# Recognizing a mixed polar and nonpolar site on a helix-turn-helix regulator

A surface that mixes exposed nonpolar side chains with charges of both signs is awkward to bind: covering the oily groups also strips water from their charged neighbors. The target here, a helix-turn-helix transcriptional regulator from Streptomyces, poses this problem to an antibody Fv, with a tryptophan and a methionine set among arginines and carboxylates.

Target sequence: MPPQDHPTWLLDERRALGDRIRERRMWRDLTQEKLAERAGVSRDTVQRIERGTSDPRYSQLARIARALDTPLAELLS

Starting Fv: VH: EVQLVQSGAEVKKPGASVKVSCKASGYTFTDHNMHWVRQAPGQGLEWIGGILVPRGLTFYRRKFQGRVTMTADTSTSTVYMELSSLRSEDTAVYYCARSDGQGEVLSYWGQGTLVTVSS VL: DVQVTQSPSSLSASVGDRVTITCRSSESIFSINEFGVVSWYLHKPGKAPQLLIYEASKRASGVPDRFSGSGSGTDFTLTISSLQPEDFATYYCQQPFGETITFGQGTKVEIK

This is the structural model for those sequences.
């Protein structure tokens, strides 16, 4: 059996989430470093989430949403 | 040095539209958001909305939703605000202001554009 | 919408006076409470507004050190330690809320 890859829809969802986070961060005029500082996560974490290259933990998303003053539900939809 | 130069004063009749321009210089236009703020006679500053310049994404104060359109032209480094269905209450000085990357701080302002709405 | 209330709405003062203006939001907002994302502006008739203070307490470039900001939570203050002739103006605080920006109603500082 071939190795199990992530389905395309999941990778697409991660990219869409990352795009929404980046847009809200840019609306706030924040660098990735400043958002990370406010959210209490590493800059690399923000970068990977924005690129869609990692599965963020719920706690990381909640912290980012709060640092952006954006309801988490708006980032997920 | 950062400069925001706005178009000149306008006189309009009720029901018309006005389009105010704000030409930016002295910085990388696509690195910053642009906001519009007005002050009517005898009133305080009122935020109208803003535009995320590289994406064209806009956010408007609810009372202006449906009457205001903000656009950016990256080739001329110019932001526009168009306000339609003008009323006498829209008589105000309109300012563009560039936000800086520390939480929507409006660090640089245009000189203002007086828009007068009278019959 | 969030309301931002300044106090007082106006005041009369003399050159050399110490002036204090307060800014309170109607809601407790995480970014304001935690990061002090509150700005203060000076506005004179016929001129563009001028940024004085950002992040509650940081002076913008070129702003004299007689201007200071402080506060936390929902309450923030602007202090002018010794009022100068050029300081007679209207002062506004500004707070973000979601994708929007809200200004206080303004405090007019007039010559006594």
């Amino acid at each position: 059996m071939p190795p199990q890859d992530h389905p395309t829809w999941l990778l697409d969802e991660r990219r869409a989430l990352g795009d929404r986070i980046r847009e809200r961060r840019m609306w706030r005029d924040l660098t990735q470093e400043k958002l990370a500082e406010r959210a209490g996560v590493s800059r690399d974490t923000v970068q990977r989430i924005e690129r869609g290259t990692s599965d963020p933990r719920y706690s990381q998303l909640a912290r980012i949403a709060r640092a952006l003053d954006t309801p988490l539900a708006e980032l997920l939809s | 040095e950062v400069q925001l130069v706005q178009s000149g004063a306008e006189v309009k009749k009720p029901g018309a539209s006005v389009k105010v321009s704000c030409k930016a210089s002295g910085y990388t236009f696509t690195d910053h958001n642009m906001h519009w703020v007005r002050q009517a006679p005898g009133q305080g500053l009122e935020w109208i909305g803003g535009i995320l310049v590289p994406r064209g994404l806009t956010f408007y104060r609810r009372k202006f939703q449906g009457r205001v359109t903000m656009t950016a032209d990256t080739s001329t480094s110019t932001v526009y605000m168009e306000l339609s269905s003008l009323r006498s209450e829209d008589t105000a000085v309109y300012y563009c202001a560039r936000s800086d990357g520390q939480g929507e701080v409006l660090s640089y302002w245009g000189q203002g554009t007086l828009v007068t709405v009278s019959s | 919408d969030v309301q931002v209330t300044q106090s007082p709405s106006s005041l009369s003062a003399s050159v050399g006076d110490r002036v204090t203006i307060t800014c309170r939001s109607s809601e407790s907002i995480f970014s304001i409470n935690e990061f002090g994302v509150v700005s203060w502006y000076l506005h004179k008739p016929g001129k563009a507004p001028q940024l004085l203070i950002y992040e509650a307490s940081k002076r913008a470039s070129g702003v004299p050190d007689r201007f200071s900001g402080s506060g936390s939570g929902t309450d923030f203050t602007l202090t002018i330690s010794s009022l100068q002739p050029e300081d007679f103006a209207t002062y506004y605080c500004q707070q973000p809320f979601g994708e929007t920006i809200t200004f206080g109603q303004g405090t007019k500082v007039e010559i006594k």

All structures and binding effects here are calculated, and only experiments could confirm them. Numbering is sequential along each chain, and the incumbent is the best design so far.

## Heavy-chain Gln102 to Pro, light-chain Glu99 to Thr

Changing heavy-chain Gln102 to Pro and light-chain Glu99 to Thr leaves predicted affinity about level. In CDR-H3, proline rests against target Leu30, where glutamine only skims the surface. In CDR-L3, threonine touches target Arg24 but gives up the salt bridge to it and the contacts with target Trp27. Gains and losses may cancel, and the starting design remains the incumbent.

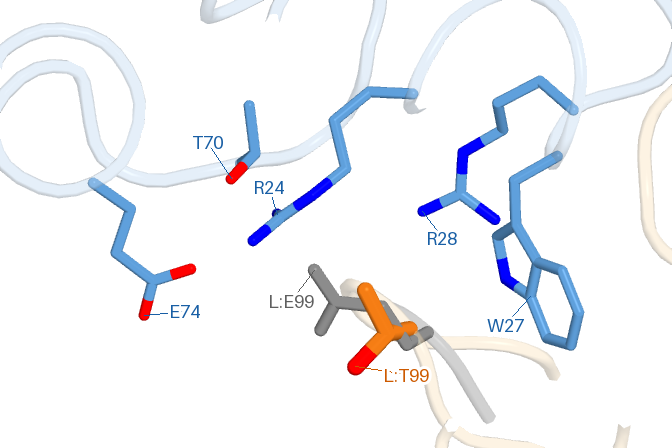
Light-chain Glu99 to Thr near target Arg24, Trp27 and Glu74, with the old side chain gray, the new one orange and target residues blue. Each close-up shows one of several predicted models, with close polar atoms joined by dashes; the description keeps to bonds found in a majority of the models.

## Heavy-chain His32 to Phe

Heavy-chain His32 to Phe is predicted to be tolerated, without advantage. Neither ring makes lasting contact with the target from this CDR-H1 position, which probably explains the indifference. Histidine stays.

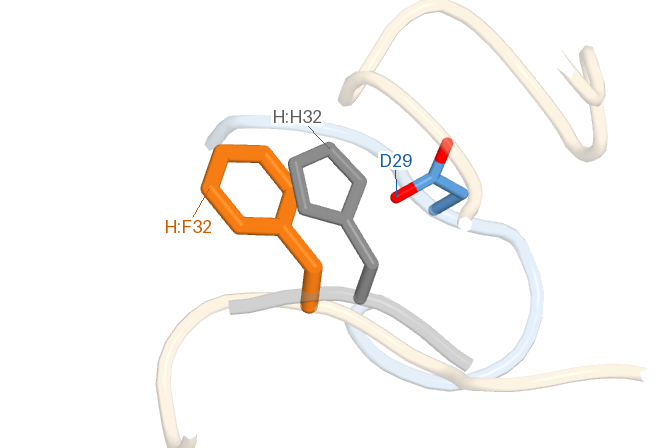
Heavy-chain His32 to Phe, with target Asp29.

## Heavy-chain Leu52 to Trp

With heavy-chain Leu52 changed to Trp, computed binding hardly moves. The CDR-H2 leucine lies against target Met26, while the indole also reaches Glu23 and Trp27, and hydrogen bonds to target Asp29 appear elsewhere. The contacts do not explain why this brings no gain, and leucine is kept.

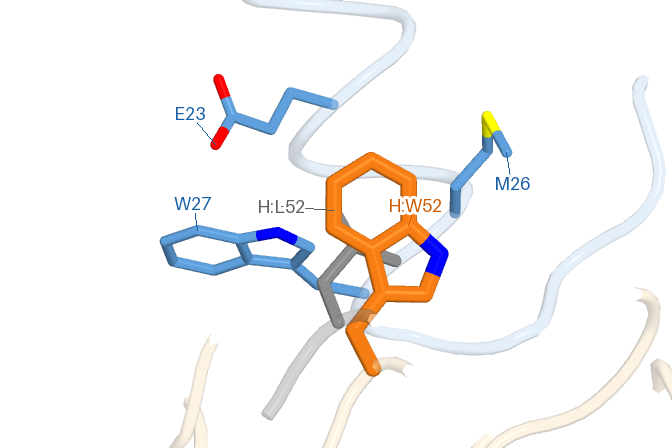
Heavy-chain Leu52 to Trp beside target Glu23, Met26 and Trp27.

## Heavy-chain Asn33 to Leu, light-chain Phe30 to Ile

Heavy-chain Asn33 to Leu, paired with light-chain Phe30 to Ile, comes out behind in the prediction, with no reliable placement on the target. In the incumbent, the CDR-H1 asparagine hydrogen-bonds to target Asp29 and the backbone of Met26 and Trp27, while the CDR-L1 phenylalanine meets target Arg66. A leucine side chain cannot make those bonds, a plausible cause, although either change could contribute.

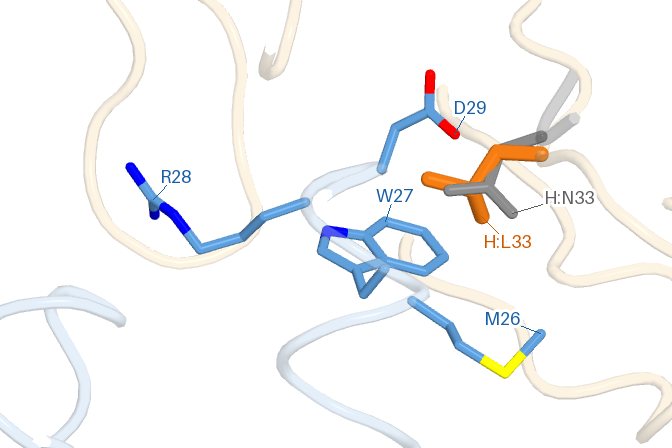
Heavy-chain Asn33 to Leu, with target Met26 through Asp29.

## Heavy-chain Asp31 to Thr

Heavy-chain Asp31 to Thr is computed to be neutral and is not retained. Neither side chain steadily engages the target, so the charge at this CDR-H1 position seems to matter little.

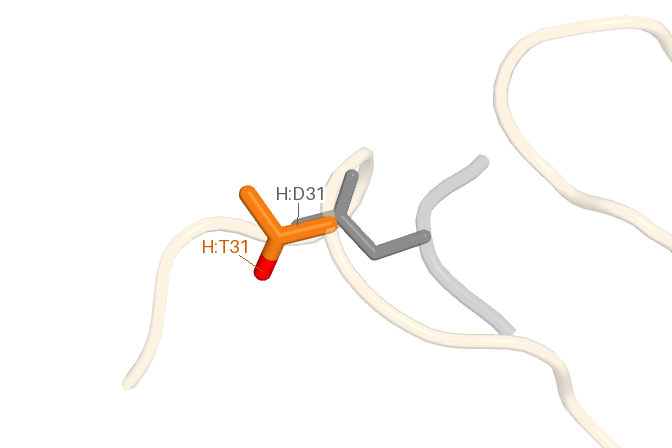
Heavy-chain Asp31 to Thr, with no target residue near enough to draw.

## Heavy-chain Glu104 to Met

When heavy-chain Glu104 changes to Met, computed binding goes up. The CDR-H3 glutamate forms a salt bridge with target Arg28. Methionine gives that up but lies against both Trp27 and Arg28 of the target, and its backbone hydrogen-bonds to the arginine's backbone. Light-chain Ile32 also meets target Asp69. Covering the indole with a flexible nonpolar chain is apparently worth more than the ion pair. This variant becomes the incumbent.

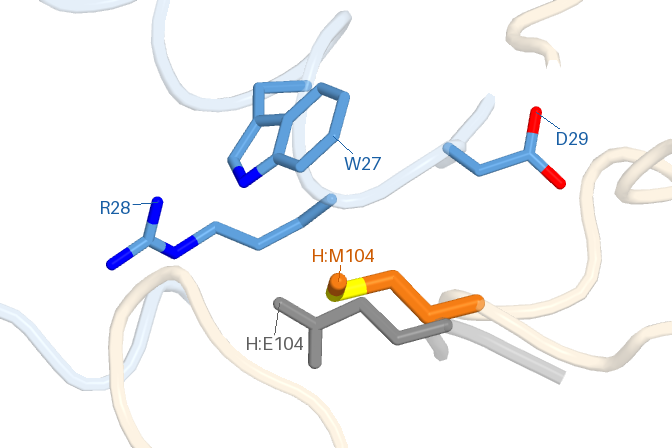
Heavy-chain Glu104 to Met beside target Trp27, Arg28 and Asp29.

## Heavy-chain Met104 to Gly

Heavy-chain Met104 to Gly is predicted to be damaging. Glycine loses the contacts with target Trp27 and Arg28 and only grazes Asp29, whose backbone hydrogen bond with heavy-chain Gln102 also disappears. Removing the side chain probably uncovers the patch and loosens the loop.

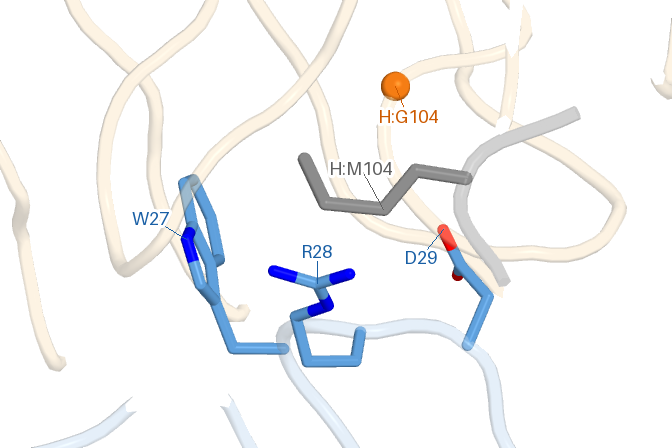
Heavy-chain Met104 to Gly, with target Trp27, Arg28 and Asp29.

## Heavy-chain His35 to Pro

Heavy-chain His35 to Pro comes out even in the prediction. This CDR-H1 position loses its contact with target Trp27, and heavy-chain Arg55 loses its salt bridge to target Glu23. In possible compensation, heavy-chain Leu52 reaches the tryptophan and heavy-chain Gln102 hydrogen-bonds to target Lys34. The incumbent stands.

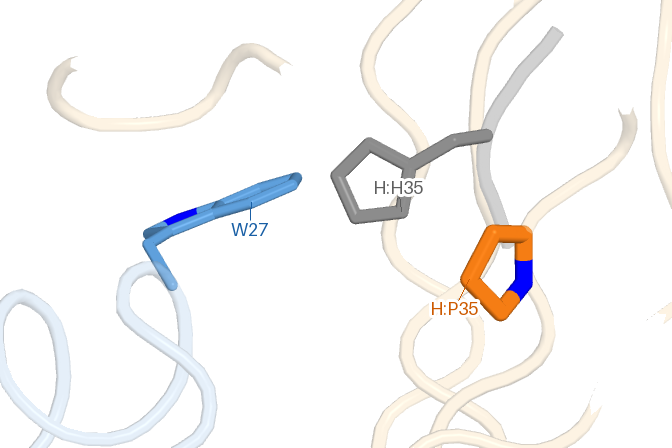
Heavy-chain His35 to Pro near target Trp27.

## Heavy-chain Met104 to Gly, light-chain Pro96 to Ala

Combining heavy-chain Met104 to Gly with light-chain Pro96 to Ala lowers predicted affinity. Glycine again releases target Trp27 and Arg28. The CDR-L3 alanine merely brushes that arginine, where proline has no lasting contact. Since glycine is unfavorable alone, it may account for the result.

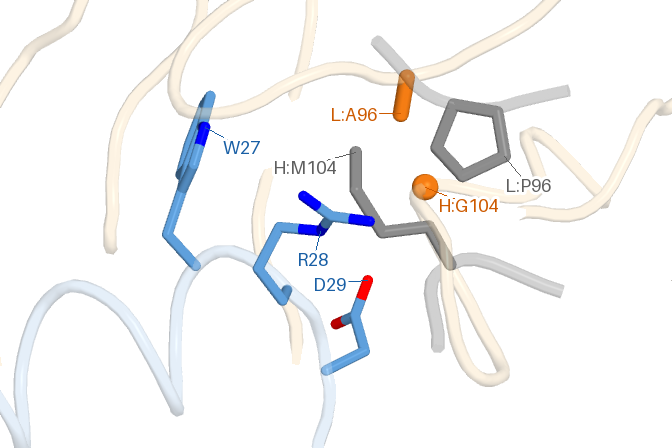
Heavy-chain Met104 to Gly and light-chain Pro96 to Ala, with target Trp27, Arg28 and Asp29.

## Heavy-chain Leu52 to Phe

Heavy-chain Leu52 to Phe is computed to be unfavorable. The ring extends contact from target Met26 to Glu23 and Trp27, while heavy-chain Leu57 loses touch with that glutamate. Bulk alone is an unlikely explanation, because the larger tryptophan is tolerated in the starting design.

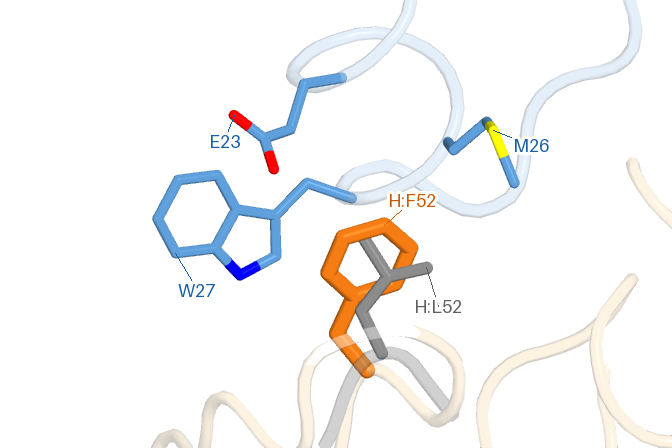
Heavy-chain Leu52 to Phe beside target Glu23, Met26 and Trp27.

## Light-chain Glu99 to Thr

On its own, light-chain Glu99 to Thr comes out ahead in the prediction and is carried forward. Threonine trades the salt bridge with target Arg24 for close packing, while keeping the contact and backbone hydrogen bond with target Trp27. CDR-L1 contacts shift too: light-chain Phe30 meets target Arg66 and Ala67, while light-chain Glu34 loses its salt bridge to that arginine.

A small neutral side chain may cost less to bury here than a carboxylate. The level outcome of the first round could reflect the accompanying proline or the different incumbent.

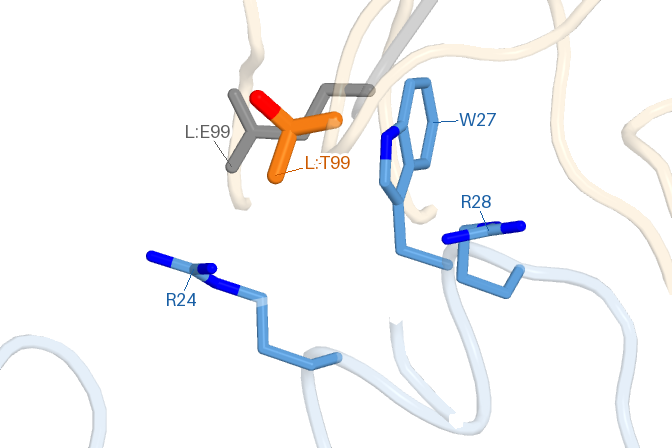
Light-chain Glu99 to Thr, with target Arg24, Trp27 and Arg28.

## Heavy-chain Leu57 to Lys and Gln102 to Glu

Together, heavy-chain Leu57 to Lys and Gln102 to Glu are predicted to be advantageous, and both enter the incumbent. In CDR-H2, lysine preserves the contact with target Glu23 and brings an opposite charge nearby, though no salt bridge is seen. In CDR-H3, glutamate exchanges a contact with target Lys34 for one with Leu30 and a salt bridge to Arg38. Both suit the local charges, but their contributions cannot be separated.

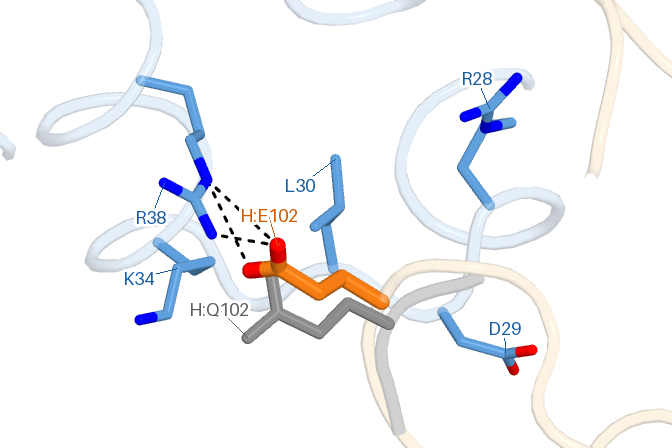
Heavy-chain Gln102 to Glu near target Leu30, Lys34 and Arg38.

## Heavy-chain His35 to Met

After heavy-chain His35 changes to Met, computed binding goes down. Methionine still touches target Trp27, but heavy-chain Asn33 and Ser99 lose their hydrogen bonds to target Asp29. Because proline is tolerated here, this disturbance is a likelier cause than the absence of histidine itself.

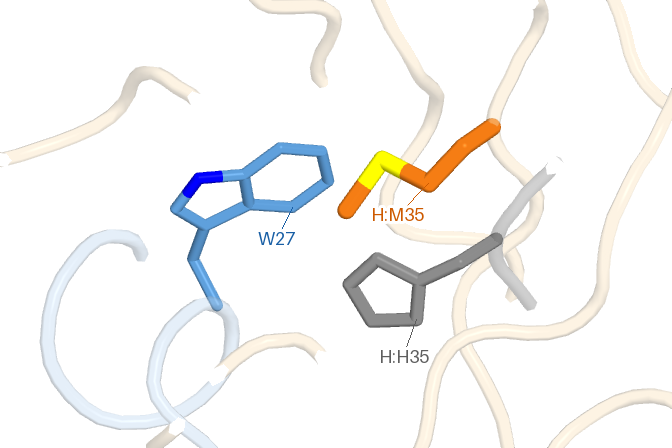
Heavy-chain His35 to Met beside target Trp27.

## Light-chain Pro96 to Tyr

Light-chain Pro96 to Tyr gives lower predicted affinity. Proline only skims target Arg28 and Asp69, whereas tyrosine presses against both and against Trp27. However, heavy-chain Asn33 and Ser99 lose their hydrogen bonds to target Asp29, as does the backbone of light-chain Gly98 to target Arg28. The ring seems to gain its contacts at the expense of more valuable polar ones.

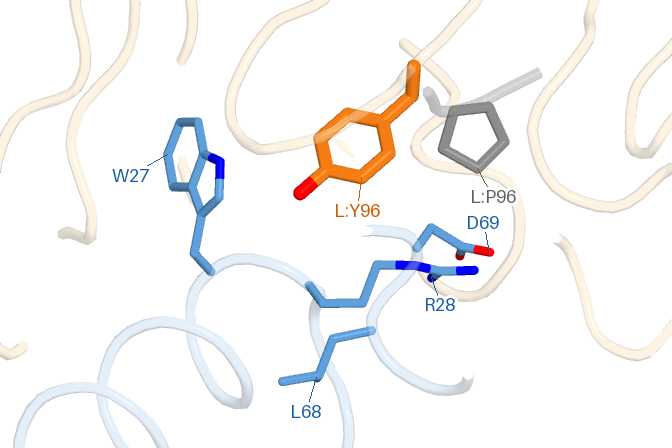
Light-chain Pro96 to Tyr, with target Trp27, Arg28 and Asp69.

## Heavy-chain Gly50 to Tyr, light-chain Phe35 to Ala

Heavy-chain Gly50 to Tyr with light-chain Phe35 to Ala comes out far behind in the prediction, and no trustworthy binding geometry emerges. The CDR-H2 glycine sits just within reach of target Trp27, perhaps leaving no room for a ring. Alanine removes the CDR-L1 ring that covers target Arg38 and Ala67. Crowding, lost coverage or both could be responsible.

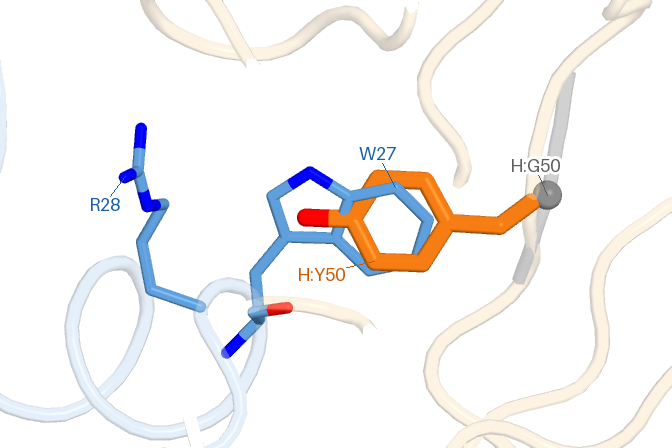
Heavy-chain Gly50 to Tyr, overlaid on the incumbent's pose, with target Trp27 and Arg28.

## Heavy-chain Leu52 to His

Heavy-chain Leu52 to His is computed to be strongly unfavorable. Leucine now touches both Met26 and Trp27 of the target, and histidine keeps only the former. Heavy-chain Pro54 also leaves target Met26, and heavy-chain Arg55 loses its salt bridge to target Asp19. A polar imidazole probably suits this oily patch poorly.

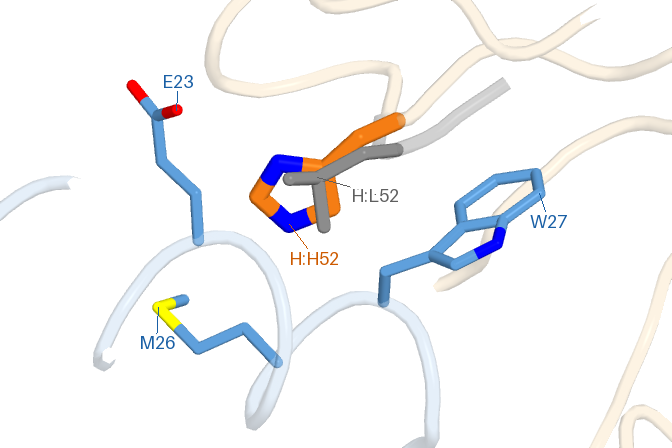
Heavy-chain Leu52 to His near target Glu23, Met26 and Trp27.

## Heavy-chain Asn33 to Asp

With heavy-chain Asn33 changed to Asp, predicted affinity is much lower, and the complex cannot be modelled with confidence. Asparagine touches target Trp27 and hydrogen-bonds to Asp29 and the Met26 backbone. Aspartate has nearly the same shape, but lacks the amide donor and would set a negative charge beside target Asp29, which likely explains the loss.

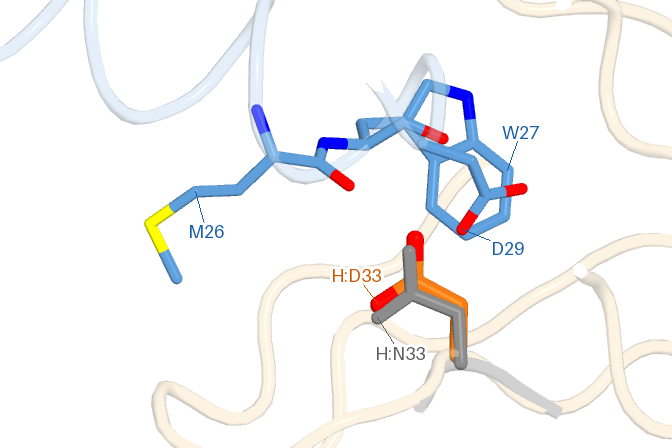
Heavy-chain Asn33 to Asp, overlaid on the incumbent's pose, with target Met26, Trp27 and Asp29.

## Heavy-chain Leu52 to Met and Met104 to Gln

Changing heavy-chain Leu52 to Met and Met104 to Gln sends computed binding down. The new methionine keeps leucine's contacts and adds target Glu23, but heavy-chain Arg55 loses its salt bridge to target Asp19. Glutamine stays against target Arg28 and hydrogen-bonds to the backbone of Trp27 instead of packing against that residue. Reduced nonpolar coverage may matter, though this round isolates neither change.

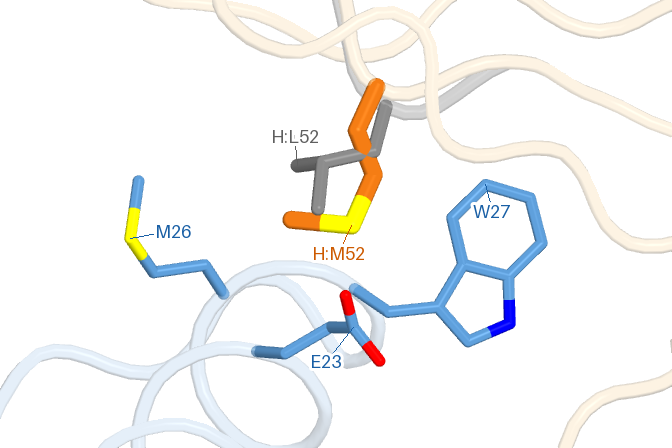
Heavy-chain Leu52 to Met beside target Glu23, Met26 and Trp27.

## The resulting design

The best design carries heavy-chain Leu57 to Lys, Gln102 to Glu and Glu104 to Met, plus light-chain Glu99 to Thr. It comes out far ahead of the start in the prediction, with a confidently modelled interface.

Final Fv: VH: EVQLVQSGAEVKKPGASVKVSCKASGYTFTDHNMHWVRQAPGQGLEWIGGILVPRGKTFYRRKFQGRVTMTADTSTSTVYMELSSLRSEDTAVYYCARSDGEGMVLSYWGQGTLVTVSS VL: DVQVTQSPSSLSASVGDRVTITCRSSESIFSINEFGVVSWYLHKPGKAPQLLIYEASKRASGVPDRFSGSGSGTDFTLTISSLQPEDFATYYCQQPFGTTITFGQGTKVEIK

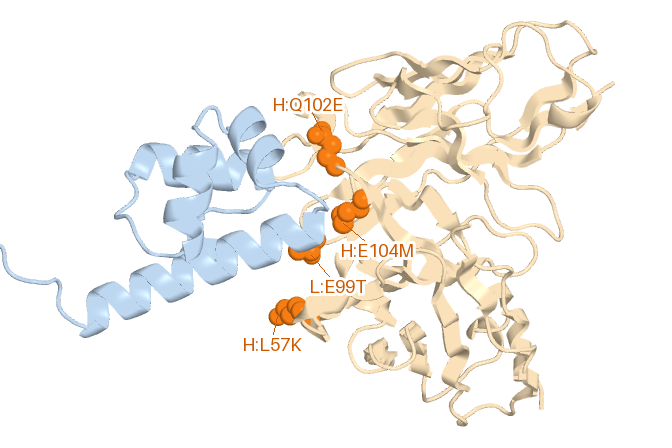
The final complex, with the target pale blue, the binder pale orange and side chains that differ from the start as orange spheres.

## What the target wants from a binder

The predictions favor nonpolar cover over target Met26 and Trp27, supplied by heavy-chain Leu52 and Met104, with heavy-chain Trp47 and Phe59 also bordering the indole. Small, neutral light-chain Thr99 suits the edge of this patch. Beside it, they favor an amide at heavy-chain position 33, which joins heavy-chain Ser99 in hydrogen-bonding to target Asp29. Farther out, heavy-chain Lys57 and Glu102 are favored as a pair, facing opposite charges on target Glu23 and Arg38.

The predictions argue against aspartate at heavy-chain position 33, methionine at 35, histidine or phenylalanine at 52 and glycine at 104. They also disfavor tyrosine at light-chain position 96, and enlarging heavy-chain Gly50 while trimming light-chain Phe35. Extra contacts and salt bridges are no guarantee of better computed binding, and the favored designs cover the target's tryptophan while keeping its neighboring aspartate hydrogen-bonded.